# Reshaping an antibody interface against a DUF6894 protein

The target is a DUF6894 domain-containing protein from Sphingomonas sp. Leaf357. Its site combines a long loop, a helix and nearby hydrophobic strand residues.

Target sequence: MPRYFFNIHNDTLTQDYEGREFASLDAAREYAISETRILAAESVRELGHLILDHRIDILTTGHERVATIRFGDVIKIKPHEIGRKS

Starting antibody Fv: VH: EVQLVESGGGLVQPGGSLRLSCAASEFAVFMYQMSWVRQAPGKGLEWVSVIQILGRIYYADSVKGRFTISRDNSKNTLYLQMNSLRAEDTGVYYCARDYNNSLKYWGQGTLVTVSS VL: DIQMTQSPSSLSASVGDRVTITCQASQDIYNYLNWYQQKPGKAPKLLIFDASKLDTGVPSRFSASGSGTDFTFTISSLQPEDIATYYCHQFFNHPMTFGQGTRLEIK

Here is the predicted structure of the unmutated complex.
């Protein structure tokens, strides 16, 4: 199984030097999306704000970045829909 | 400024338990990798445990199964639950916050003494 | 686990001397190594990160180099306030590990 690395960018960079094995990039992306949502929820709950450019980068063993998942990518702010009456 | 204050150290008998706390100020503990590092009297530094931002936890082999690292984000506090304590666990316990994969911010430490 | 071996274990030098401490990793750790200074009764202090970069506020007499398995830490002109124990620390793999330390004393 391929191994992927999850570097976390907030006001610092925390590198994942051990990584984890996933069946595919899609599986690694699903994991990163889930973890990014958890961090975003904690940021709202504990800090009362989100910094939308905080992110998780997914890298390969060769240190190539193959995906980026931002707080802004996993959070949708939907306005109240006005006036659809049936 | 970043501050870390450890507490909960003390004298305990072998086989006993102790919970260390690390109160953080000026940053949120869930946003950083947080570690415990200990130092026996007159000895070198030994990394004990880390809780990573995404919640992965690692332990030194010498403490696996006996120590549990955790964090309470609402109290902005890191914990180390130490069970089945042994004489060789005696030392000063520091909490440390990561900065670019470096243990940059350290508390003053809390002394744990395990003896009869 | 990655073992970090420091040399020497202790060292006496005179003020103004060039001091060199080495650290050897049991496997390739690239540049994922930091150097710490610890004075008696104090918490460790980060001096060098990523094998060679000085942390903010660290005097320029401190330097370090190396990659892979062999790393060197240097004080170009020893000062009295540099009396401390120095540690290398790898963060390439968990469990993270420190060298055994090098105690530096003034003659």
């Amino acid at each position: 199984m391929p191994r992927y690395f999850f570097n976390i960018h907030n006001d610092t960079l925390t590198q994942d030097y051990e990584g984890r094995e996933f069946a595919s990039l899609d599986a690694a992306r699903e994991y990163a999306i889930s973890e990014t949502r958890i961090l975003a929820a904690e940021s709202v709950r504990e800090l009362g704000h989100l910094i939308l450019d905080h992110r998780i980068d997914i890298l390969t063993t060769g240190h190539e970045r193959v995906a980026t998942i931002r707080f802004g990518d996993v959070i949708k702010i939907k306005p109240h829909e006005i006036g659809r009456k049936s | 400024e970043v501050q870390l204050v450890e507490s909960g150290g003390g004298l305990v008998q072998p086989g006993g338990s102790l919970r260390l706390s690390c109160a953080a100020s000026e940053f949120a503990v869930f946003m950083y990798q947080m570690s415990w590092v200990r130092q026996a009297p007159g000895k070198g530094l030994e990394w004990v445990s880390v809780i990573q931002i995404l919640g992965r936890i690692y332990y030194a082999d010498s403490v696996k199964g006996r120590f549990t690292i955790s964090r309470d984000n609402s109290k902005n506090t890191l914990y180390l639950q130490m069970n089945s304590l042994r004489a060789e666990d005696t030392g000063v316990y520091y909490c440390a916050r990561d900065y670019n994969n470096s243990l940059k911010y350290w508390g003053q430490g809390t002394l744990v003494t395990v003896s009869s | 686990d990655i073992q970090m071996t420091q040399s020497p274990s202790s060292l006496s030098a005179s003020v103004g001397d060039r001091v060199t401490i080495t650290c050897q990793a049991s496997q390739d750790i690239y540049n994922y190594l930091n150097w710490y200074q610890q004075k008696p009764g104090k918490a460790p202090k980060l001096l060098i990160f990523d094998a060679s970069k000085l942390d903010t506020g660290v005097p320029s007499r401190f330097s370090a180099s190396g990659s892979g398995t062999d790393f060197t830490f240097t004080i170009s002109s020893l000062q009295p306030e540099d009396i401390a124990t120095y540690y290398c620390h790898q963060f390439f793999n968990h469990p993270m590990t420190f060298g055994q330390g090098t105690r530096l004393e003034i003659k």

Numbering runs sequentially along each chain. The target's loop spans N10 to R20 and initially meets all three heavy-chain CDRs and light-chain CDR-L3. Its helix presents E35, L39, E42, S43, E46 and L47 to the heavy chain.

All structures and binding outcomes here are computed predictions, not laboratory measurements. Each mutant is built on, and compared with, the current lead.

## 1. Light-chain H94N

With H94N, the predicted interaction benefits, and this mutant becomes the current lead. In CDR-L3, histidine rests against target Y17 and hydrogen-bonds to it and E18, whereas asparagine only grazes E18. These thinner contacts do not explain the gain.

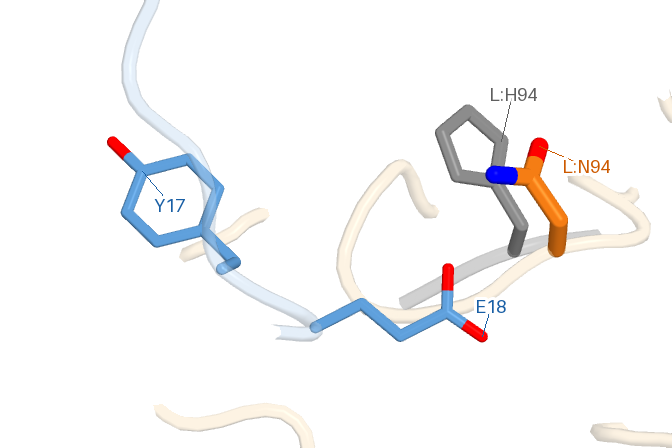
Light-chain H94N, with the old side chain in gray, the new in orange, and target Y17 and E18 in blue. Here and below, any dashes link polar atoms that lie close in one sampled model; the text goes by what most predictions agree on, which may be fewer bonds.

## 2. Light-chain F91H

Given F91H, the antibody is expected to bind less strongly, so the lead stays. Both rings at this CDR-L3 position lie against target Y17. Elsewhere, heavy-chain R56 gains a hydrogen bond to the target's G19 backbone while heavy-chain F30 leaves target L47, so no single cause stands out.

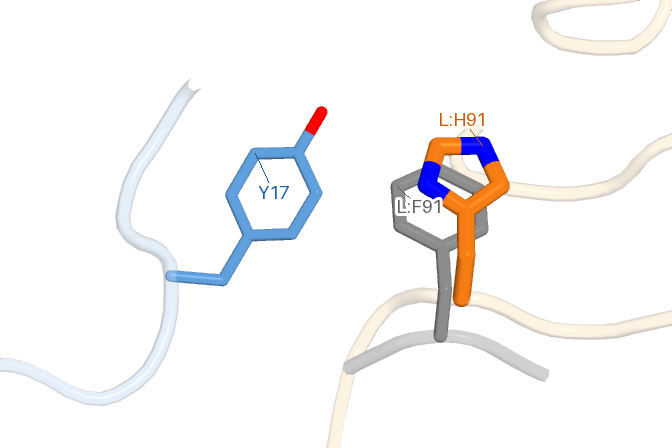
Light-chain F91H beside target Y17.

## 3. Heavy-chain M31Q

M31Q modifies CDR-H1, and predicted affinity holds about steady, leaving the lead unchanged. Glutamine loses methionine's packing against target N10 but keeps the hydrogen bond to it. That bond uses the antibody's backbone, so it needs no particular side chain.

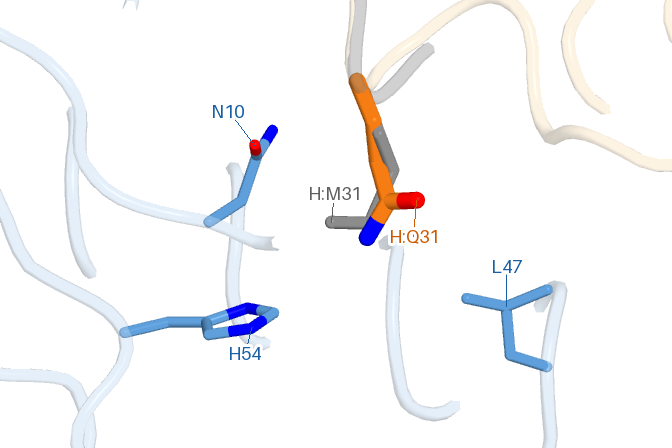
Heavy-chain M31Q with target N10, L47 and H54.

## 4. Light-chain Y32H

The modelled interaction benefits from Y32H, which is carried forward. In CDR-L1, tyrosine and histidine both sit against target Y17. The smaller ring may fit it more comfortably, though the contacts show no clear difference.

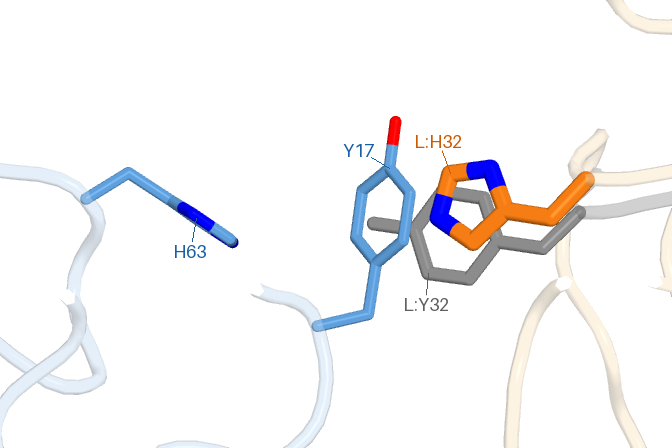
Light-chain Y32H with target Y17 and H63.

## 5. Heavy-chain N100D

With N100D, the antibody is predicted to bind far less strongly, and the replacement is dropped. This CDR-H3 asparagine hydrogen-bonds to the target's L13 backbone, while aspartate merely brushes T12 and L13. Aspartate is similar in shape but negatively charged, which may suit a loop carrying target D11 and E18 poorly.

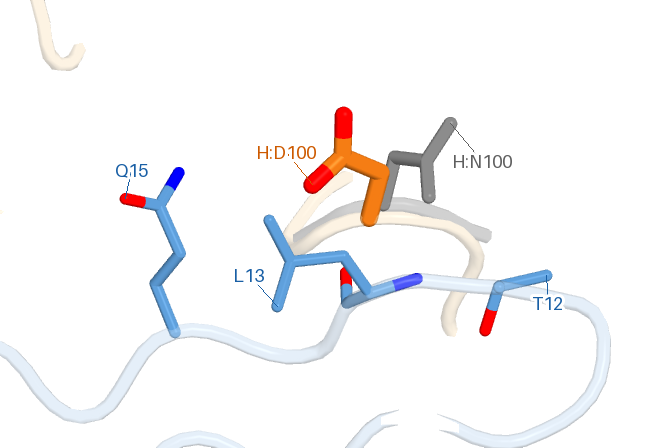
Heavy-chain N100D with target T12, L13 and Q15.

## 6. Heavy-chain M31F + N101K

M31F + N101K alters CDR-H1 and CDR-H3, and computed affinity falls, so neither is kept. Phenylalanine leaves target N10 for helix residues L39, E42, S43 and L47. Lysine stays against target Y17 and forms a salt bridge with E18, but gives up asparagine's packing against T14 and Q15 and its bond to the Q15 backbone. The lost loop contacts may outweigh the new ones, though neither replacement can be blamed alone.

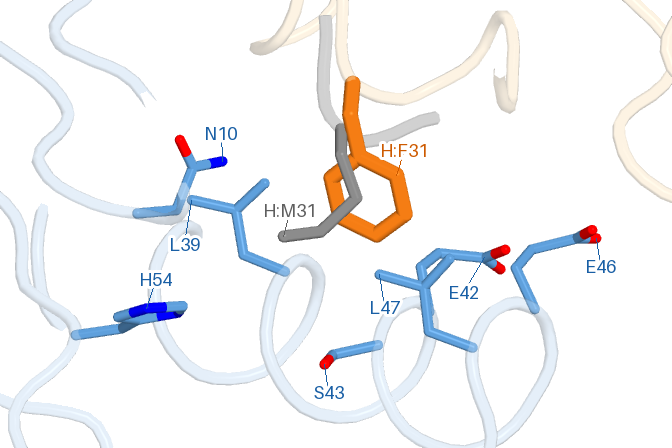
Heavy-chain M31F with target N10, H54 and helix residues including L39 and L47.

## 7. Heavy-chain N100A

The predicted interaction is essentially unaffected by N100A, and the lead stands. Alanine only skims target T12 and L13, losing the bond to the L13 backbone. That bond therefore looks dispensable, pointing to charge as aspartate's problem.

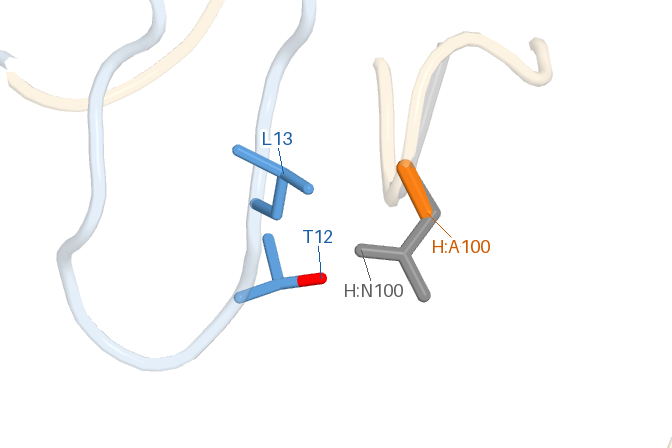
Heavy-chain N100A beside target T12 and L13.

## 8. Light-chain F92R

Carrying F92R, the antibody is expected to bind more strongly and becomes the current lead. This CDR-L3 phenylalanine lies at the fringe of target Y17 and E18, and arginine just grazes Y17. A positive charge near the acidic loop may help, although no salt bridge appears.

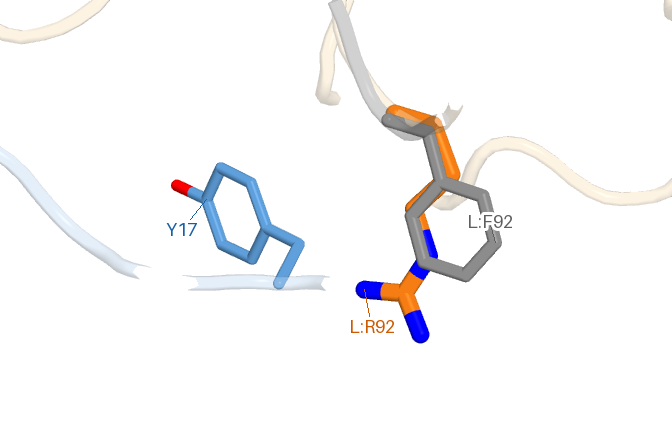
Light-chain F92R beside target Y17.

## 9. Light-chain F91H + N94S

F91H + N94S changes CDR-L3 twice, and predicted affinity falls, so the pair is discarded. Histidine retains little of phenylalanine's contact with target Y17. Serine bonds through its backbone to target E18, which asparagine hardly reaches, so an added hydrogen bond does not guarantee a gain.

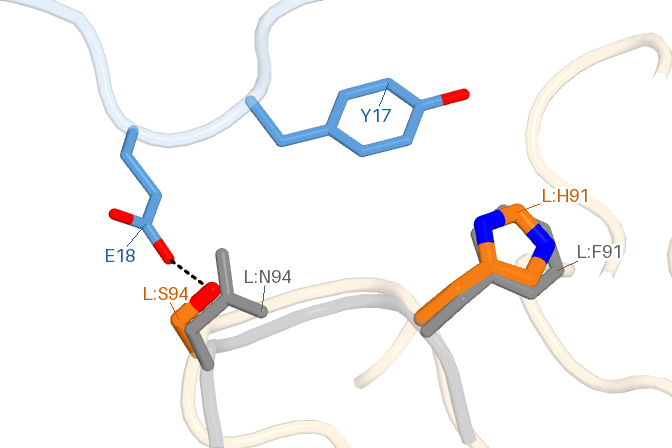
Light-chain F91H + N94S with target Y17 and E18.

## 10. Heavy-chain N100D

When N100D is tried on the newer lead, the modelled interaction suffers badly, and asparagine stays. This time aspartate preserves the hydrogen bond to the target's L13 backbone, while heavy-chain A28 slips off target L47. A large penalty with or without that bond further implicates the charge.

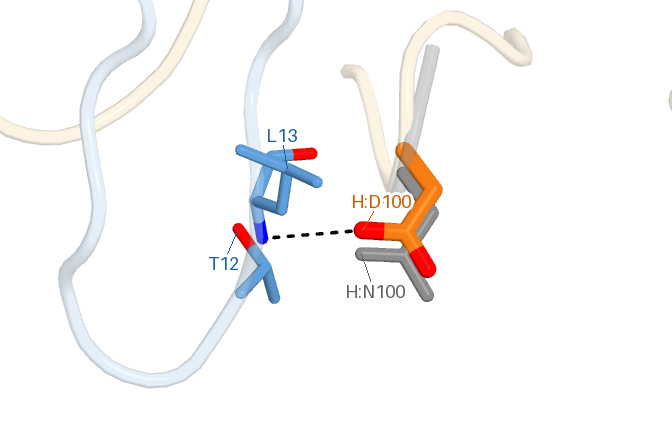
Heavy-chain N100D beside target T12 and L13.

## 11. Heavy-chain Y99D

With Y99D, the antibody is predicted to bind less strongly, so the lead is retained. The CDR-H3 tyrosine leans on target T12, which the shorter aspartate scarcely reaches. Lost packing and added negative charge could both contribute.

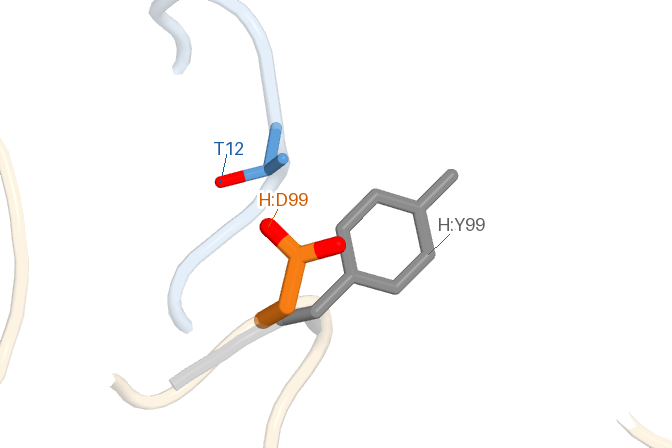
Heavy-chain Y99D beside target T12.

## 12. Heavy-chain Y58L

Y58L modifies CDR-H2, and computed affinity falls, so tyrosine remains. Tyrosine both presses against target E18 and hydrogen-bonds to it. Leucine has no hydroxyl to offer a carboxylate and makes only marginal contact, which probably explains the loss.

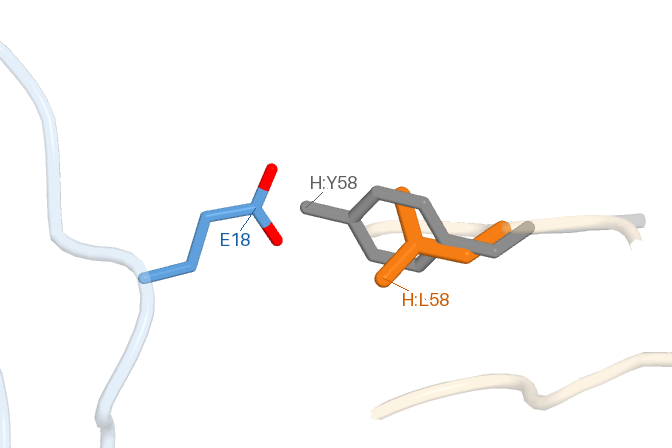
Heavy-chain Y58L beside target E18.

## 13. Heavy-chain N100Y

The predicted interaction suffers with N100Y, which is set aside. Tyrosine trades the bond to the target's L13 backbone for packing against T12 and L13, plus a bond from its own backbone to T12. Since alanine is tolerated, the ring's bulk may be the difficulty.

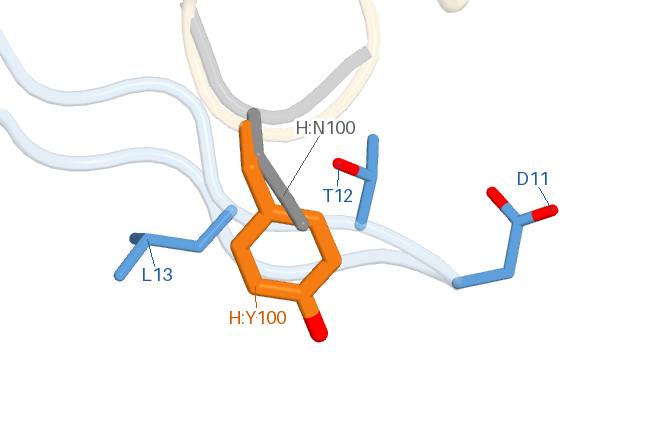
Heavy-chain N100Y with target D11, T12 and L13.

## 14. Heavy-chain Q33N + light-chain F91H

Given Q33N + F91H, the antibody is expected to bind more strongly, and both enter the current lead. Heavy-chain residue 33, in CDR-H1, draws back from target T14, and light-chain residue 91 eases off target Y17. Looser contacts do not explain the gain. F91H alone is unfavorable in an earlier lead, but Q33N is never tested alone, so the credit belongs to the pair.

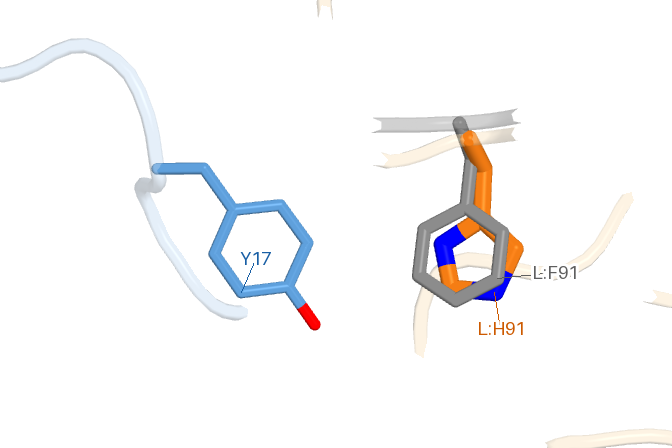
Light-chain F91H beside target Y17.

## 15. Heavy-chain N33K

N33K revisits CDR-H1, and predicted affinity falls steeply, so asparagine is kept. Lysine settles against target T14, which asparagine only brushes. A long, charged side chain may be costly to accommodate there.

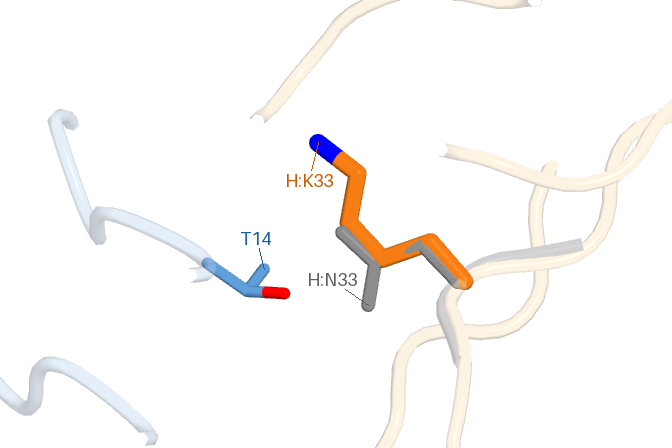
Heavy-chain N33K beside target T14.

## 16. Heavy-chain N101G

The modelled interaction suffers with N101G, and the lead holds. Asparagine lies along target T14, Q15 and Y17 and hydrogen-bonds to the Q15 backbone. Glycine makes no lasting contact, and heavy-chain Y32 also lets go of target D11. Removing the side chain probably costs CDR-H3 an anchor.

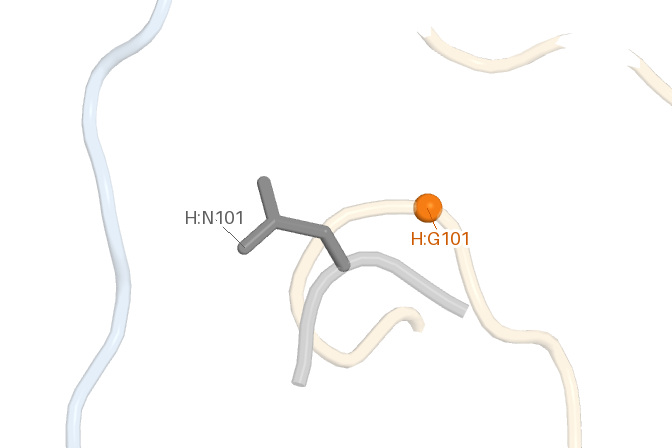
Heavy-chain N101G, with the old antibody laid onto the new pose and no target residue close enough to draw.

## 17. Heavy-chain F30R + M31D

With F30R + M31D, the antibody is predicted to bind far less strongly, and the pair is rejected. In the lead, phenylalanine covers target E42, S43 and E46, while methionine engages target N10. The mutant cannot be placed reliably, so its contacts are unknown. Swapping two hydrophobic CDR-H1 residues for charged ones plausibly disrupts this patch.

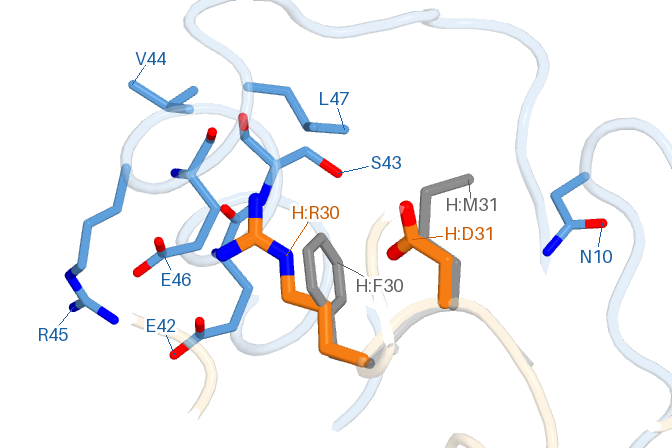
Heavy-chain F30R + M31D laid onto the lead's pose, with target N10 and E42 through L47.

## 18. Heavy-chain Y32S

Y32S trims a CDR-H1 side chain, and computed affinity holds roughly steady, so the lead is unchanged. Serine loses tyrosine's packing and hydrogen bond with target D11. Heavy-chain R97 forms a salt bridge with that aspartate instead, which may compensate.

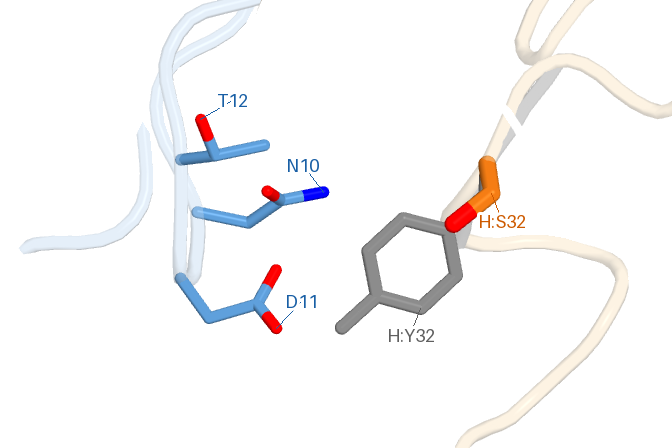
Heavy-chain Y32S with target N10, D11 and T12.

## What this target wants

The best design is mutant 14, predicted to bind far better than the start, with a confidently modelled interface. It carries heavy-chain Q33N and light-chain Y32H + F91H + F92R + H94N.

Final sequence: VH: EVQLVESGGGLVQPGGSLRLSCAASEFAVFMYNMSWVRQAPGKGLEWVSVIQILGRIYYADSVKGRFTISRDNSKNTLYLQMNSLRAEDTGVYYCARDYNNSLKYWGQGTLVTVSS VL: DIQMTQSPSSLSASVGDRVTITCQASQDIYNHLNWYQQKPGKAPKLLIFDASKLDTGVPSRFSASGSGTDFTFTISSLQPEDIATYYCHQHRNNPMTFGQGTRLEIK

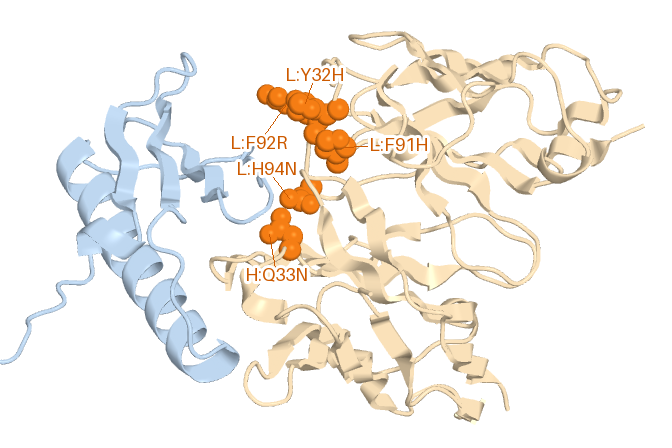
The final complex, with the target in pale blue, the antibody in pale orange and side chains that differ from the start as orange spheres.

Along the target's loop, the predictions favor heavy-chain residues that combine packing with hydrogen bonding: Y58 at target E18, and N101 at target T14, Q15 and Y17. They also prefer tyrosine to aspartate at heavy-chain 99, against target T12.

Toward the helix, they favor keeping the hydrophobic heavy-chain pair F30 and M31, although glutamine is tolerated at 31. Heavy-chain I53 and L54 cover target I8 and L39, and heavy-chain N73 bonds to target E42, but these positions go untested.

Around target Y17 and E18, the favored light-chain residues are polar: H32, R92 and N94. In the final model, the first two rest against target Y17, with the histidine also hydrogen-bonding to it. Light-chain H91 features in a gain only alongside heavy-chain N33.

The predictions argue most strongly against aspartate at heavy-chain 100, lysine at heavy-chain 33 and the charged heavy-chain pair F30R + M31D. At heavy-chain 33 and 100, they favor compact, neutral side chains, even where larger ones touch more of the target.